Mutational analysis of a minibinder against WD repeat-containing protein 82

The site on WD repeat-containing protein 82 poses a mixed chemical problem: strands rich in nonpolar side chains lie beside polar and charged loops, and a binder must cover them without burying unpaired polar groups. The binder here is a 90-residue minibinder. All structures and outcomes are computed, and none is confirmed by experiment.

Target sequence: MNSLTFKTKMQSNYFKNNRVSSCLICLLTDTIRYLSLHDNKYIRYFPGHSKRVVALSMSPVDDTFISGSLDKTIRLWDLRSPNCQGLMHLQGKPVCSFDPEGLIFAAGVNSEMVKLYDLRSFDKGPFATFKMQYDRTCEWTGLKFSNDGKLILISTNGSFIRLIDAFKGVVMHTFGGYANSKAVTLEASFTPDSQFIMIGSEDGKIHVWNGESGIKVAVLDGKHTGPITCLQFNPKFMTFASACSNMAFWLPTIDD

Starting binder sequence: MRRFLEYRIVFPLSTGNVSPEILKLLAQDVFEELAEAESEEDQERILKEFIKEFRRLGGGSDDDSDASIERMAREIVNAIKAVRKELERR

The two are predicted to dock like this:
């Protein structure tokens, strides 16, 4: 069982050489820990969940985050307080993610529906619920919004991922054609311009589709000898990093 | 419009014991700083700091001398520059 480690907002630009990096981790437990990487020291603990935490998402705009647990709840937290600021009961195991503006969040419930919540009124329940075609062969492992907020990418431990319209909840594309025989969590992401979807396959290749047309446009070979464990874009440019046991930076060719 | 053409691998580091989520955080940080870099000198400084932190967290190489870090950072800057020149020819 792998631990869950999720990034937090960078807290320091202090003298560049004294940069503080921190993260949230849960180590297969019901307690979320806020770790300073520079000090190798836990800054704070966030108790409250009664079963293992399986999802974390950090707000893009402030020091708040959400967590999802096998106890079938989502909790809202602030890094500065150990007390939960919000609690939401669900009917099943969640995955979750903030939208790019930090105003709403999505919850994937029991690998069968997506619910959208407004942070300012989440106690009134979801403002949208989208039911997906049921597939018992795999579980949802994550949700991501496109940077323009118009699309949601649903990742799974199967051999496909789904792109849905964030407003209408319709499935726009199901992307497959890569192997995931070990049913592991694979890295999937949008490009920063929200036009392409990428997934790292278990053999270390990166599959790329046009999000609008659904057509596969590339299979990239970064000379990785194992599953892609990191896929991270530059926020401004079409450059990205991928990793397994080795790391690669990518500088794509521009055609126009 | 439609990209994802050819690519270059510019970073020949072993990831070692760095977890995937910490690696994502480090990559995000270095890319944010590189996006704002005004000179190759700034790029080199940013990459040296990244390599130091990456090694401290369990990544990379047996050789952690300052000279090794400087050499690696310069090699990466030069590789990025060479790729940019090649891309401009297209």
């Amino acid at each position: 069982m792998n631990s869950l480690t999720f990034k937090t907002k960078m807290q320091s630009n202090y003298f560049k050489n004294n940069r503080v990096s921190s993260c949230l981790i849960c180590l297969l437990t019901d307690t979320i820990r806020y770790l300073s990487l520079h000090d190798n020291k836990y800054i704070r603990y966030f108790p409250g969940h009664s079963k293992r935490v399986v999802a974390l998402s950090m707000s893009p705009v402030d020091d708040t985050f959400i967590s999802g647990s096998l106890d079938k709840t989502i909790r809202l937290w602030d890094l500065r307080s150990p007390n939960c600021q919000g609690l939401m009961h669900l009917q099943g195991k969640p995955v979750c993610s903030f939208d790019p503006e930090g105003l709403i969040f999505a919850a994937g419930v029991n690998s069968e529906m997506v619910k959208l919540y407004d942070l300012r009124s989440f106690d009134k329940g979801p403002f949208a619920t989208f039911k997906m075609q049921y597939d018992r062969t795999c579980e949802w492992t994550g949700l991501k919004f496109s940077n323009d907020g118009k699309l949601i990418l649903i990742s799974t431990n199967g051999s496909f991922i789904r792109l849905i319209d964030a407003f209408k909840g319709v499935v726009m594309h199901t992307f497959g054609g890569y192997a995931n025989s070990k049913a592991v969590t694979l890295e999937a992401s949008f490009t920063p311009d929200s036009q392409f979807i990428m997934i790292g396959s278990e053999d270390g290749k990166i599959h790329v589709w046009n999000g609008e047309s659904g057509i596969k446009v590339a299979v990239l070979d970064g000379k990785h000898t194992g599953p892609i464990t990191c896929l991270q874009f530059n926020p401004k440019f079409m450059t990205f990093a991928s990793a397994c046991s080795n790391m690669a930076f990518w500088l794509p060719t521009i055609d126009d | 419009m439609r990209r994802f053409l050819e690519y270059r691998i510019v970073f020949p580091l072993s990831t070692g014991n760095v977890s995937p989520e910490i690696l994502k955080l480090l990559a995000q940080d270095v890319f944010e700083e590189l996006a704002e870099a005004e000179s190759e000198e700034d790029q080199e400084r940013i990459l040296k700091e990244f390599i130091k932190e990456f090694r401290r967290l369990g990544g990379g190489s047996d050789d952690d001398s300052d000279a090794s870090i400087e050499r690696m950072a310069r090699e990466i800057v030069n590789a990025i520059k060479a790729v940019r020149k090649e891309l401009e020819r297209r």

Round 1 tests the binder mutations Arg3→Leu + Phe31→Tyr. Arg3 forms salt bridges with target Asp255 and Asp256, and Phe31, in helix 1, rests on target Phe240 and Phe249. Against the starting design, predicted binding is worse. No reliable complex emerges, so the lost charge and added hydroxyl both remain possible causes.

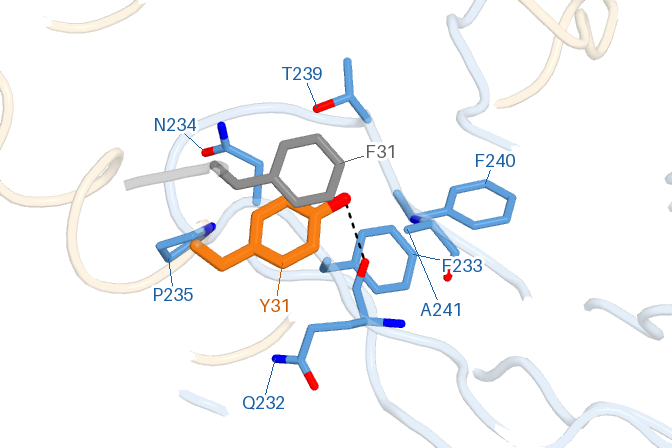
Phe31→Tyr near target Asn234 and Phe240, with the old side chain gray, the new orange and target residues blue. In every panel, a dashed line is a polar contact in that particular model; the discussion ignores those that don't recur across predictions.

Round 2 tests Gln28→Leu + Arg90→Ser. Gln28, in helix 1, contacts target Lys7 and Gln232, while terminal Arg90 grazes target Thr253. The variant is modelled as a worse binder than the start. Its placement is uncertain, but leucine may suit those polar neighbours poorly.

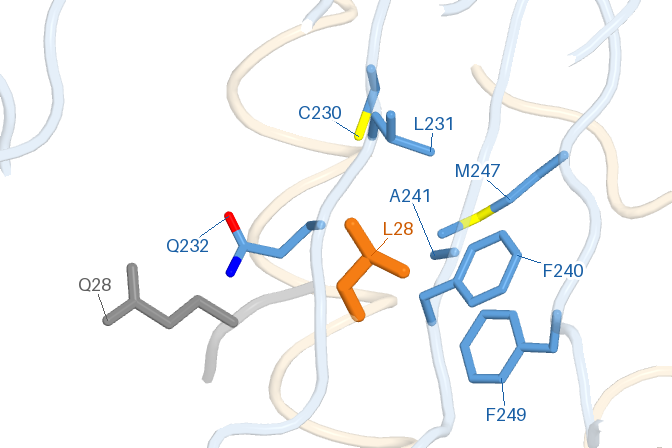
Gln28→Leu, overlaid on the earlier pose, near target Cys230 and Gln232.

Round 3 tests Glu33→Lys + Ala35→Arg + Arg45→Ile. Of these helical residues, only Ala35 steadily contacts the target, at Lys236 and Phe237. The combination is predicted to be detrimental to binding. No dependable arrangement is found, leaving repulsion between the new arginine and target Lys236 a conjecture.

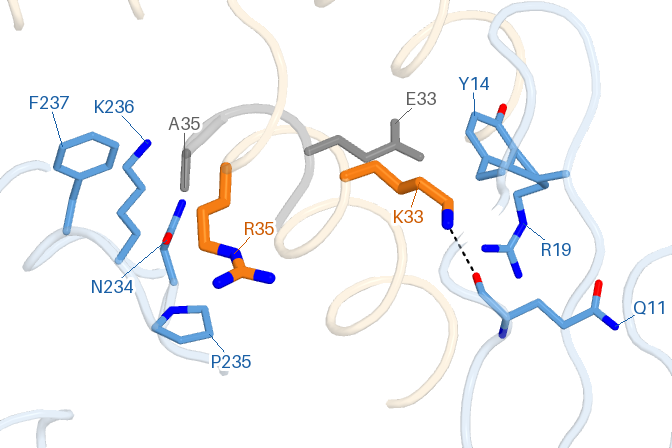
Ala35→Arg + Glu33→Lys near target Arg19, Lys236 and Phe237.

Round 4 tests Phe4→Val + Phe50→Leu. Loop residue Phe4 covers target Phe196, Met198, Val208 and Met238, and Phe50, in helix 2, meets target Met247. Computed affinity diminishes versus the start. The binder's position is unresolved, though smaller side chains plausibly bury less nonpolar surface.

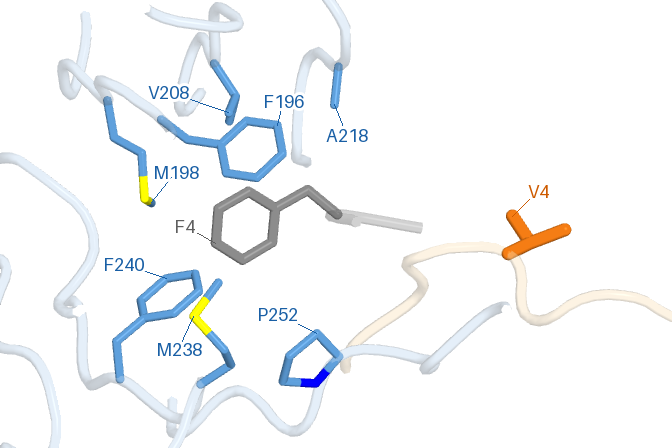
Phe4→Val, overlaid on the earlier pose, near target Phe196, Met198 and Val208.

Round 5 tests Tyr7→Trp + Leu25→Ala + Ala27→Leu. Strand residue Tyr7 lies against target Leu220 and Trp250; in helix 1, Leu25 touches target Lys7 and Ala27 touches target Gln232. Versus the start, this is predicted to be the stronger binder, and it becomes the best design so far. Trp7 contacts target Met238, Phe240 and Trp250 through Pro252, Ala25 meets target Cys23, and Leu27 adds target Ala241, Met247 and Phe249. Fuller hydrophobic packing probably helps, although no mutation is isolated.

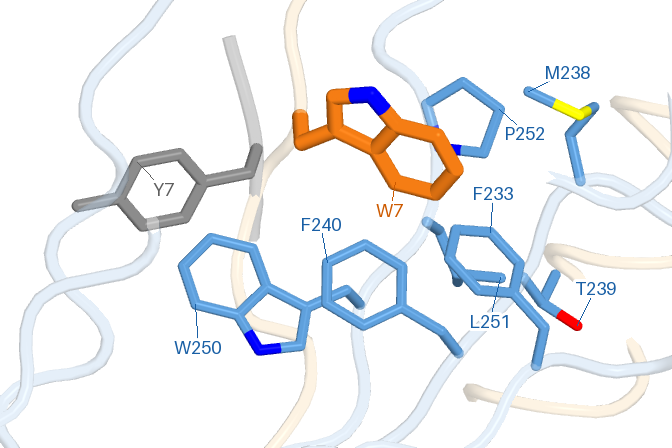
Tyr7→Trp near target Met238, Phe240 and Trp250.

Round 6 tests Glu21→Thr + Ala25→Trp + Phe31→His, all in helix 1. Glu21 hydrogen-bonds to target Ser3, Ala25 touches target Cys23, and Phe31 contacts target Phe233, Phe240 and Phe249. The mutations are expected to leave the design less able to bind. Trp25 gains contacts, but Thr21 loses target Ser3, His31 loses target Phe249, and binder Phe4 leaves target Phe196, Met198 and Val208. These losses may outweigh the gain.

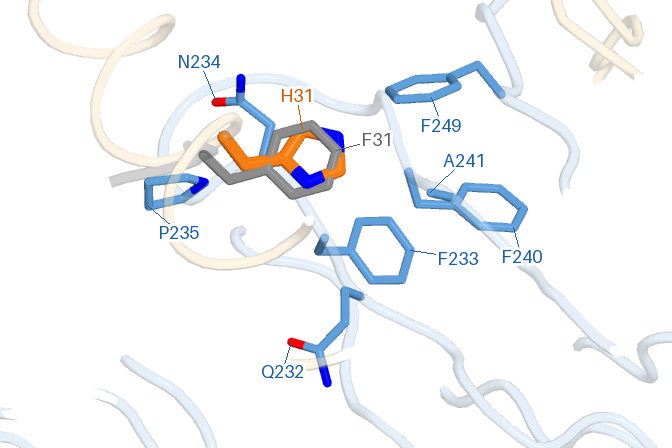
Phe31→His near target Phe233, Phe240 and Phe249.

Round 7 tests Phe50→Gln + Val83→Tyr. Phe50 now covers target Met247 and Phe249, and Val83, in helix 3, touches target Pro252. Against the best design so far, predicted binding is far worse. Tyr83 adds target Met238 and Ile254, while Gln50 trades its packing for a hydrogen bond to target Arg19. Together with round 4, this suggests that position 50 needs its aromatic ring.

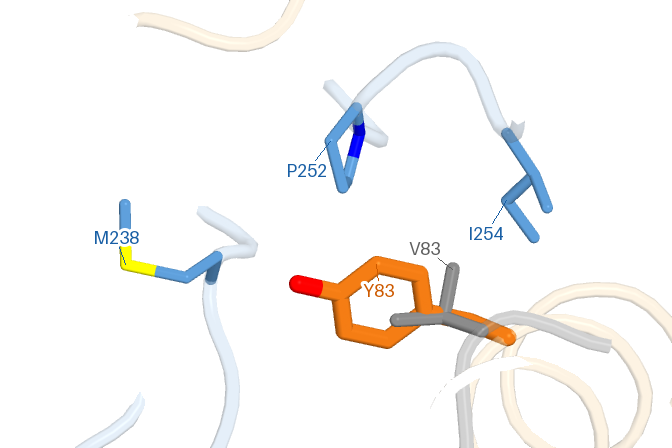
Val83→Tyr near target Met238, Pro252 and Ile254.

Round 8 tests Arg2→His + Leu27→Arg + Glu33→Tyr + Arg84→Val. Arg2 and Glu33 form salt bridges with target Asp193 and Arg19, respectively; Leu27 meets target Met247 and Phe249, and Arg84 meets target Phe237. The variant is modelled as a far worse binder. No trustworthy complex results, and a charge in the largely nonpolar surroundings of position 27 is one plausible cause.

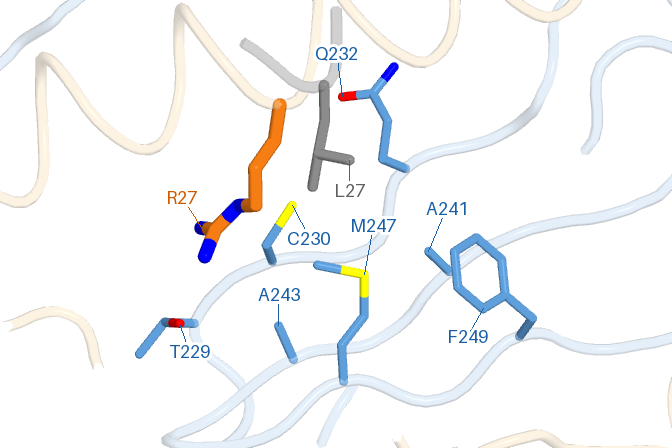
Leu27→Arg near target Ala241, Met247 and Phe249.

Round 9 tests Glu33→Met + Leu34→Gly in helix 1. Glu33 pairs with target Arg19, and Leu34 brushes target Asn234. The change is predicted to be roughly neutral for binding and is not kept. Neither new residue holds a steady contact, suggesting that this salt bridge is dispensable.

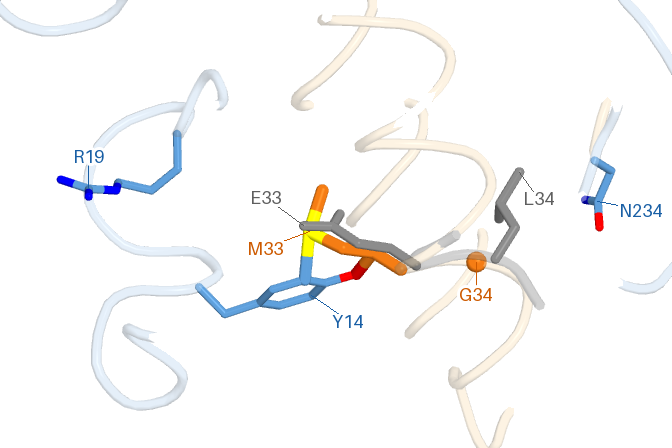
Glu33→Met + Leu34→Gly near target Tyr14, Arg19 and Asn234.

Round 10 tests Phe31→Tyr + Leu34→Val. Phe31 sits among target Phe240, Ala241 and Phe249, with Leu34 skirting target Asn234. Computed affinity falls. Tyr31 loses target Ala241 and Phe249, while Val34 stays peripheral. Since position 34 tolerates glycine in round 9, a poorly accommodated hydroxyl is the likelier cause.

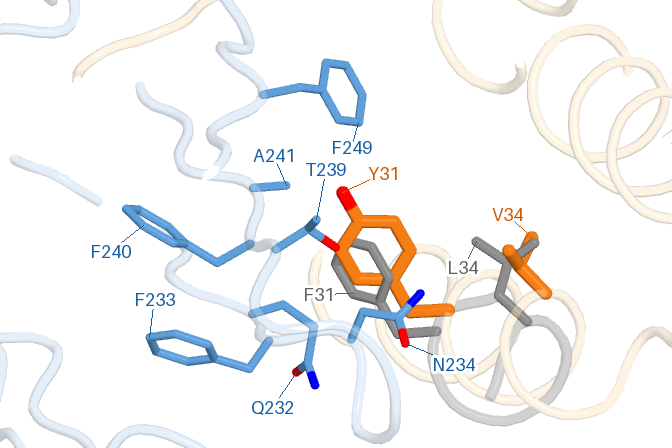
Phe31→Tyr + Leu34→Val near target Asn234, Ala241 and Phe249.

Round 11 tests Leu5→Phe + Glu6→Lys + Glu32→Phe + Ala35→Asn. Leu5 grazes target Pro252, Glu6 pairs its backbone with target Thr253, Glu32 bridges to target Lys7, and Ala35 touches target Pro235 and Lys236. Versus the best design so far, this is predicted to be the stronger binder, and it is carried forward. Phe5 covers target Met238 and Pro252, Lys6 keeps the backbone pairing, and Asn35 hydrogen-bonds to target Asn234. The gains may more than offset the salt bridge lost at position 32.

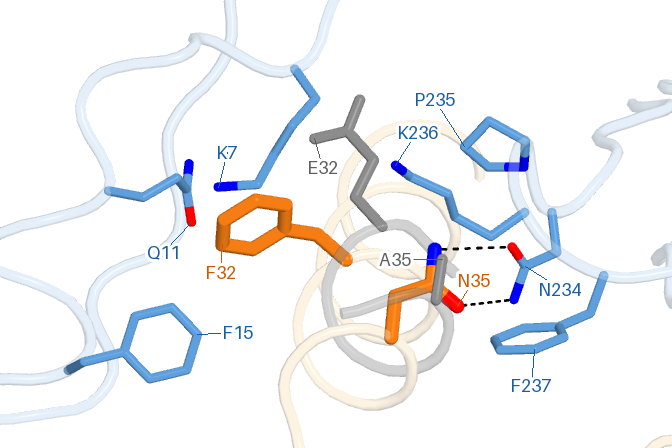
Ala35→Asn + Glu32→Phe near target Lys7, Gln11 and Asn234.

Round 12 tests Arg3→Lys + Leu27→Glu. Arg3 hydrogen-bonds to the backbone of target Asp256, and Leu27 contacts target Gln232, Ala241 and Met247. The pair is expected to leave the design far less able to bind. Lys3 loses that bond; Glu27 hydrogen-bonds to target Gln232 but remains against nonpolar side chains. As in round 8, burying a charge is probably costly.

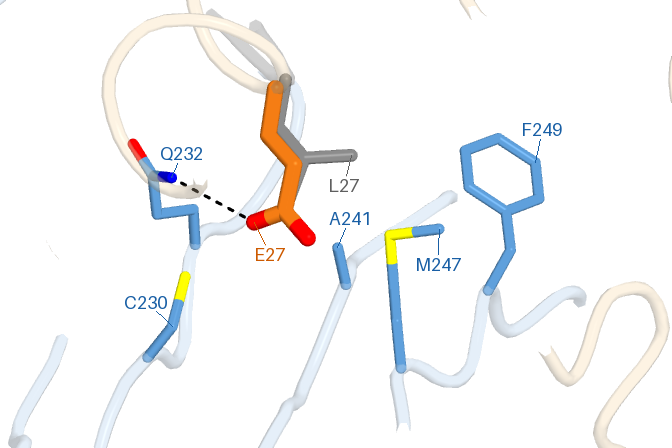
Leu27→Glu near target Gln232, Ala241 and Met247.

Round 13 tests Arg8→Val + Ile9→Gln + Ala25→Trp. In the strand, Arg8 pairs its backbone with target Leu251, and Ile9 contacts target Gly222, Ala248 and Trp250; Ala25 touches target Cys23. Predicted binding is worse. These contacts persist, and Gln9 and Trp25 add hydrogen bonds, so local contacts do not explain the result. Binder Phe11 and Asp29 lose target Phe249 and Ser21, respectively, which may contribute.

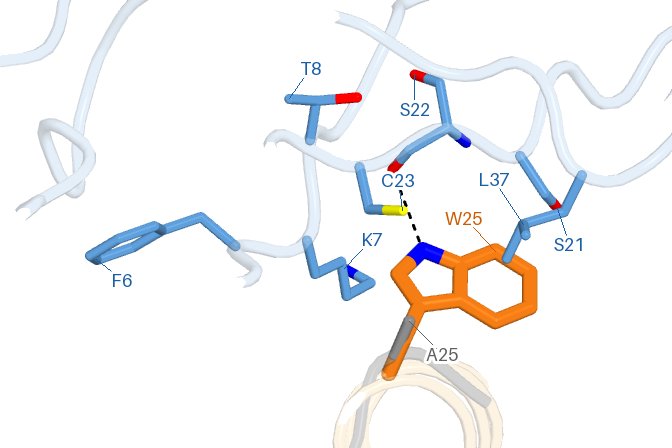
Ala25→Trp near target Lys7, Ser22 and Cys23.

Round 14 tests Glu53→Leu + Glu86→Asp. Glu53, in helix 2, skims target Leu37 and His38, and Glu86, in helix 3, contacts target Ile254. Modelled binding is about as good as before, and the mutations are not retained. Leu53 remains marginal and Asp86 keeps its contact, consistent with tolerant positions at the rim.

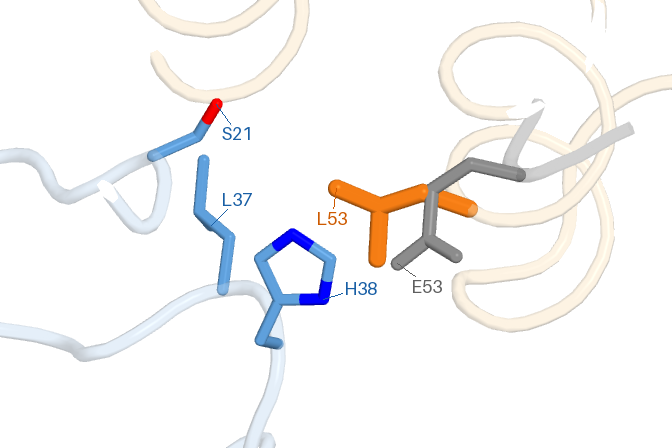
Glu53→Leu near target Ser21, Leu37 and His38.

Round 15 tests Pro12→Gln + Lys24→Arg. Strand residue Pro12 lightly touches target Asn246 and Met247, and Lys24, in helix 1, forms a salt bridge with target Glu187. The pair is predicted to benefit binding and is kept. Arg24 preserves the bridge and hydrogen-bonds to the backbone of target Thr229, while Gln12 bonds to that of target Gly222 and contacts target Ala248. Either mutation could account for the gain.

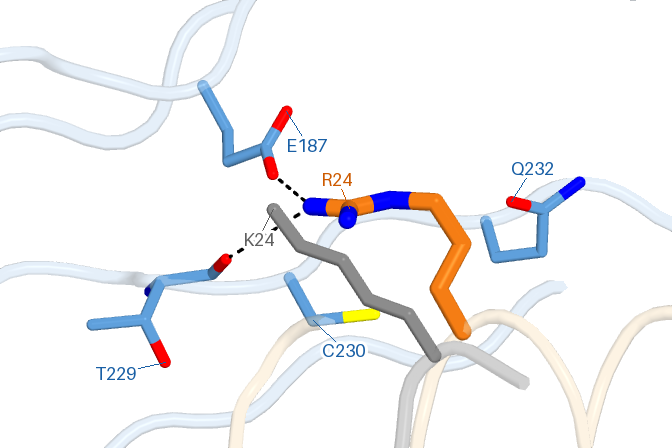
Lys24→Arg near target Glu187 and Thr229.

Round 16 tests Leu13→Ile + Ile76→Tyr. Leu13 pairs its backbone with target Met247, and Ile76, in helix 3, touches target Phe249. Computed affinity improves, and both mutations are kept. Ile13 preserves the pairing, while Tyr76 adds target Leu251 and a hydrogen bond to target Thr239. Binder Leu27 and Phe50 regain target Phe249, suggesting tighter packing around that ring.

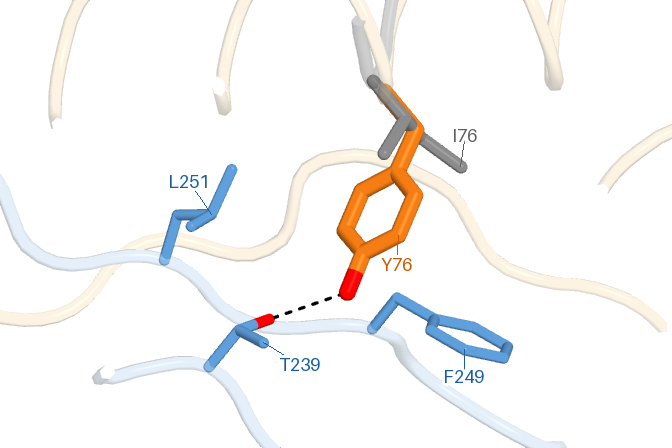
Ile76→Tyr near target Thr239, Phe249 and Leu251.

The best design overall combines rounds 5, 11, 15 and 16. It has a confidently modelled interface and is predicted to bind far better than the start.

Final binder sequence: MRRFFKWRIVFQISTGNVSPEILRALLQDVFFELNEAESEEDQERILKEFIKEFRRLGGGSDDDSDASIERMAREYVNAIKAVRKELERR

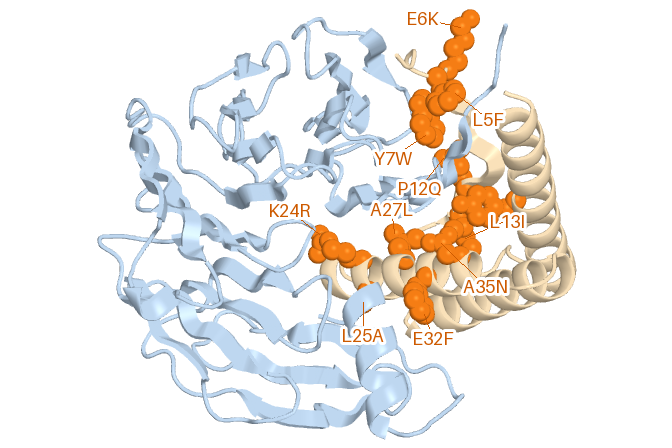
The final complex, with the target pale blue, the binder pale orange and mutated side chains as orange spheres.

The predictions favor a binder whose residues 6 to 13 pair, backbone to backbone, along target Met247 to Thr253, flanked by large hydrophobic side chains. Binder Phe4 covers target Phe196 and Val208, Trp7 meets target Phe240 and Trp250, and binder Leu27, Phe31, Phe50 and Tyr76 converge on target Phe249. Polar support comes from binder Arg24, Asn35 and the Tyr76 hydroxyl, which engage target Glu187, Asn234 and Thr239, respectively.

Because mutations always come in groups, preferences at single positions are inferences. The predictions disfavor either charge at binder position 27, tyrosine or histidine at 31, tryptophan at 25, and smaller replacements for Phe4 and Phe50, whereas positions 33, 34, 53 and 86 appear more permissive.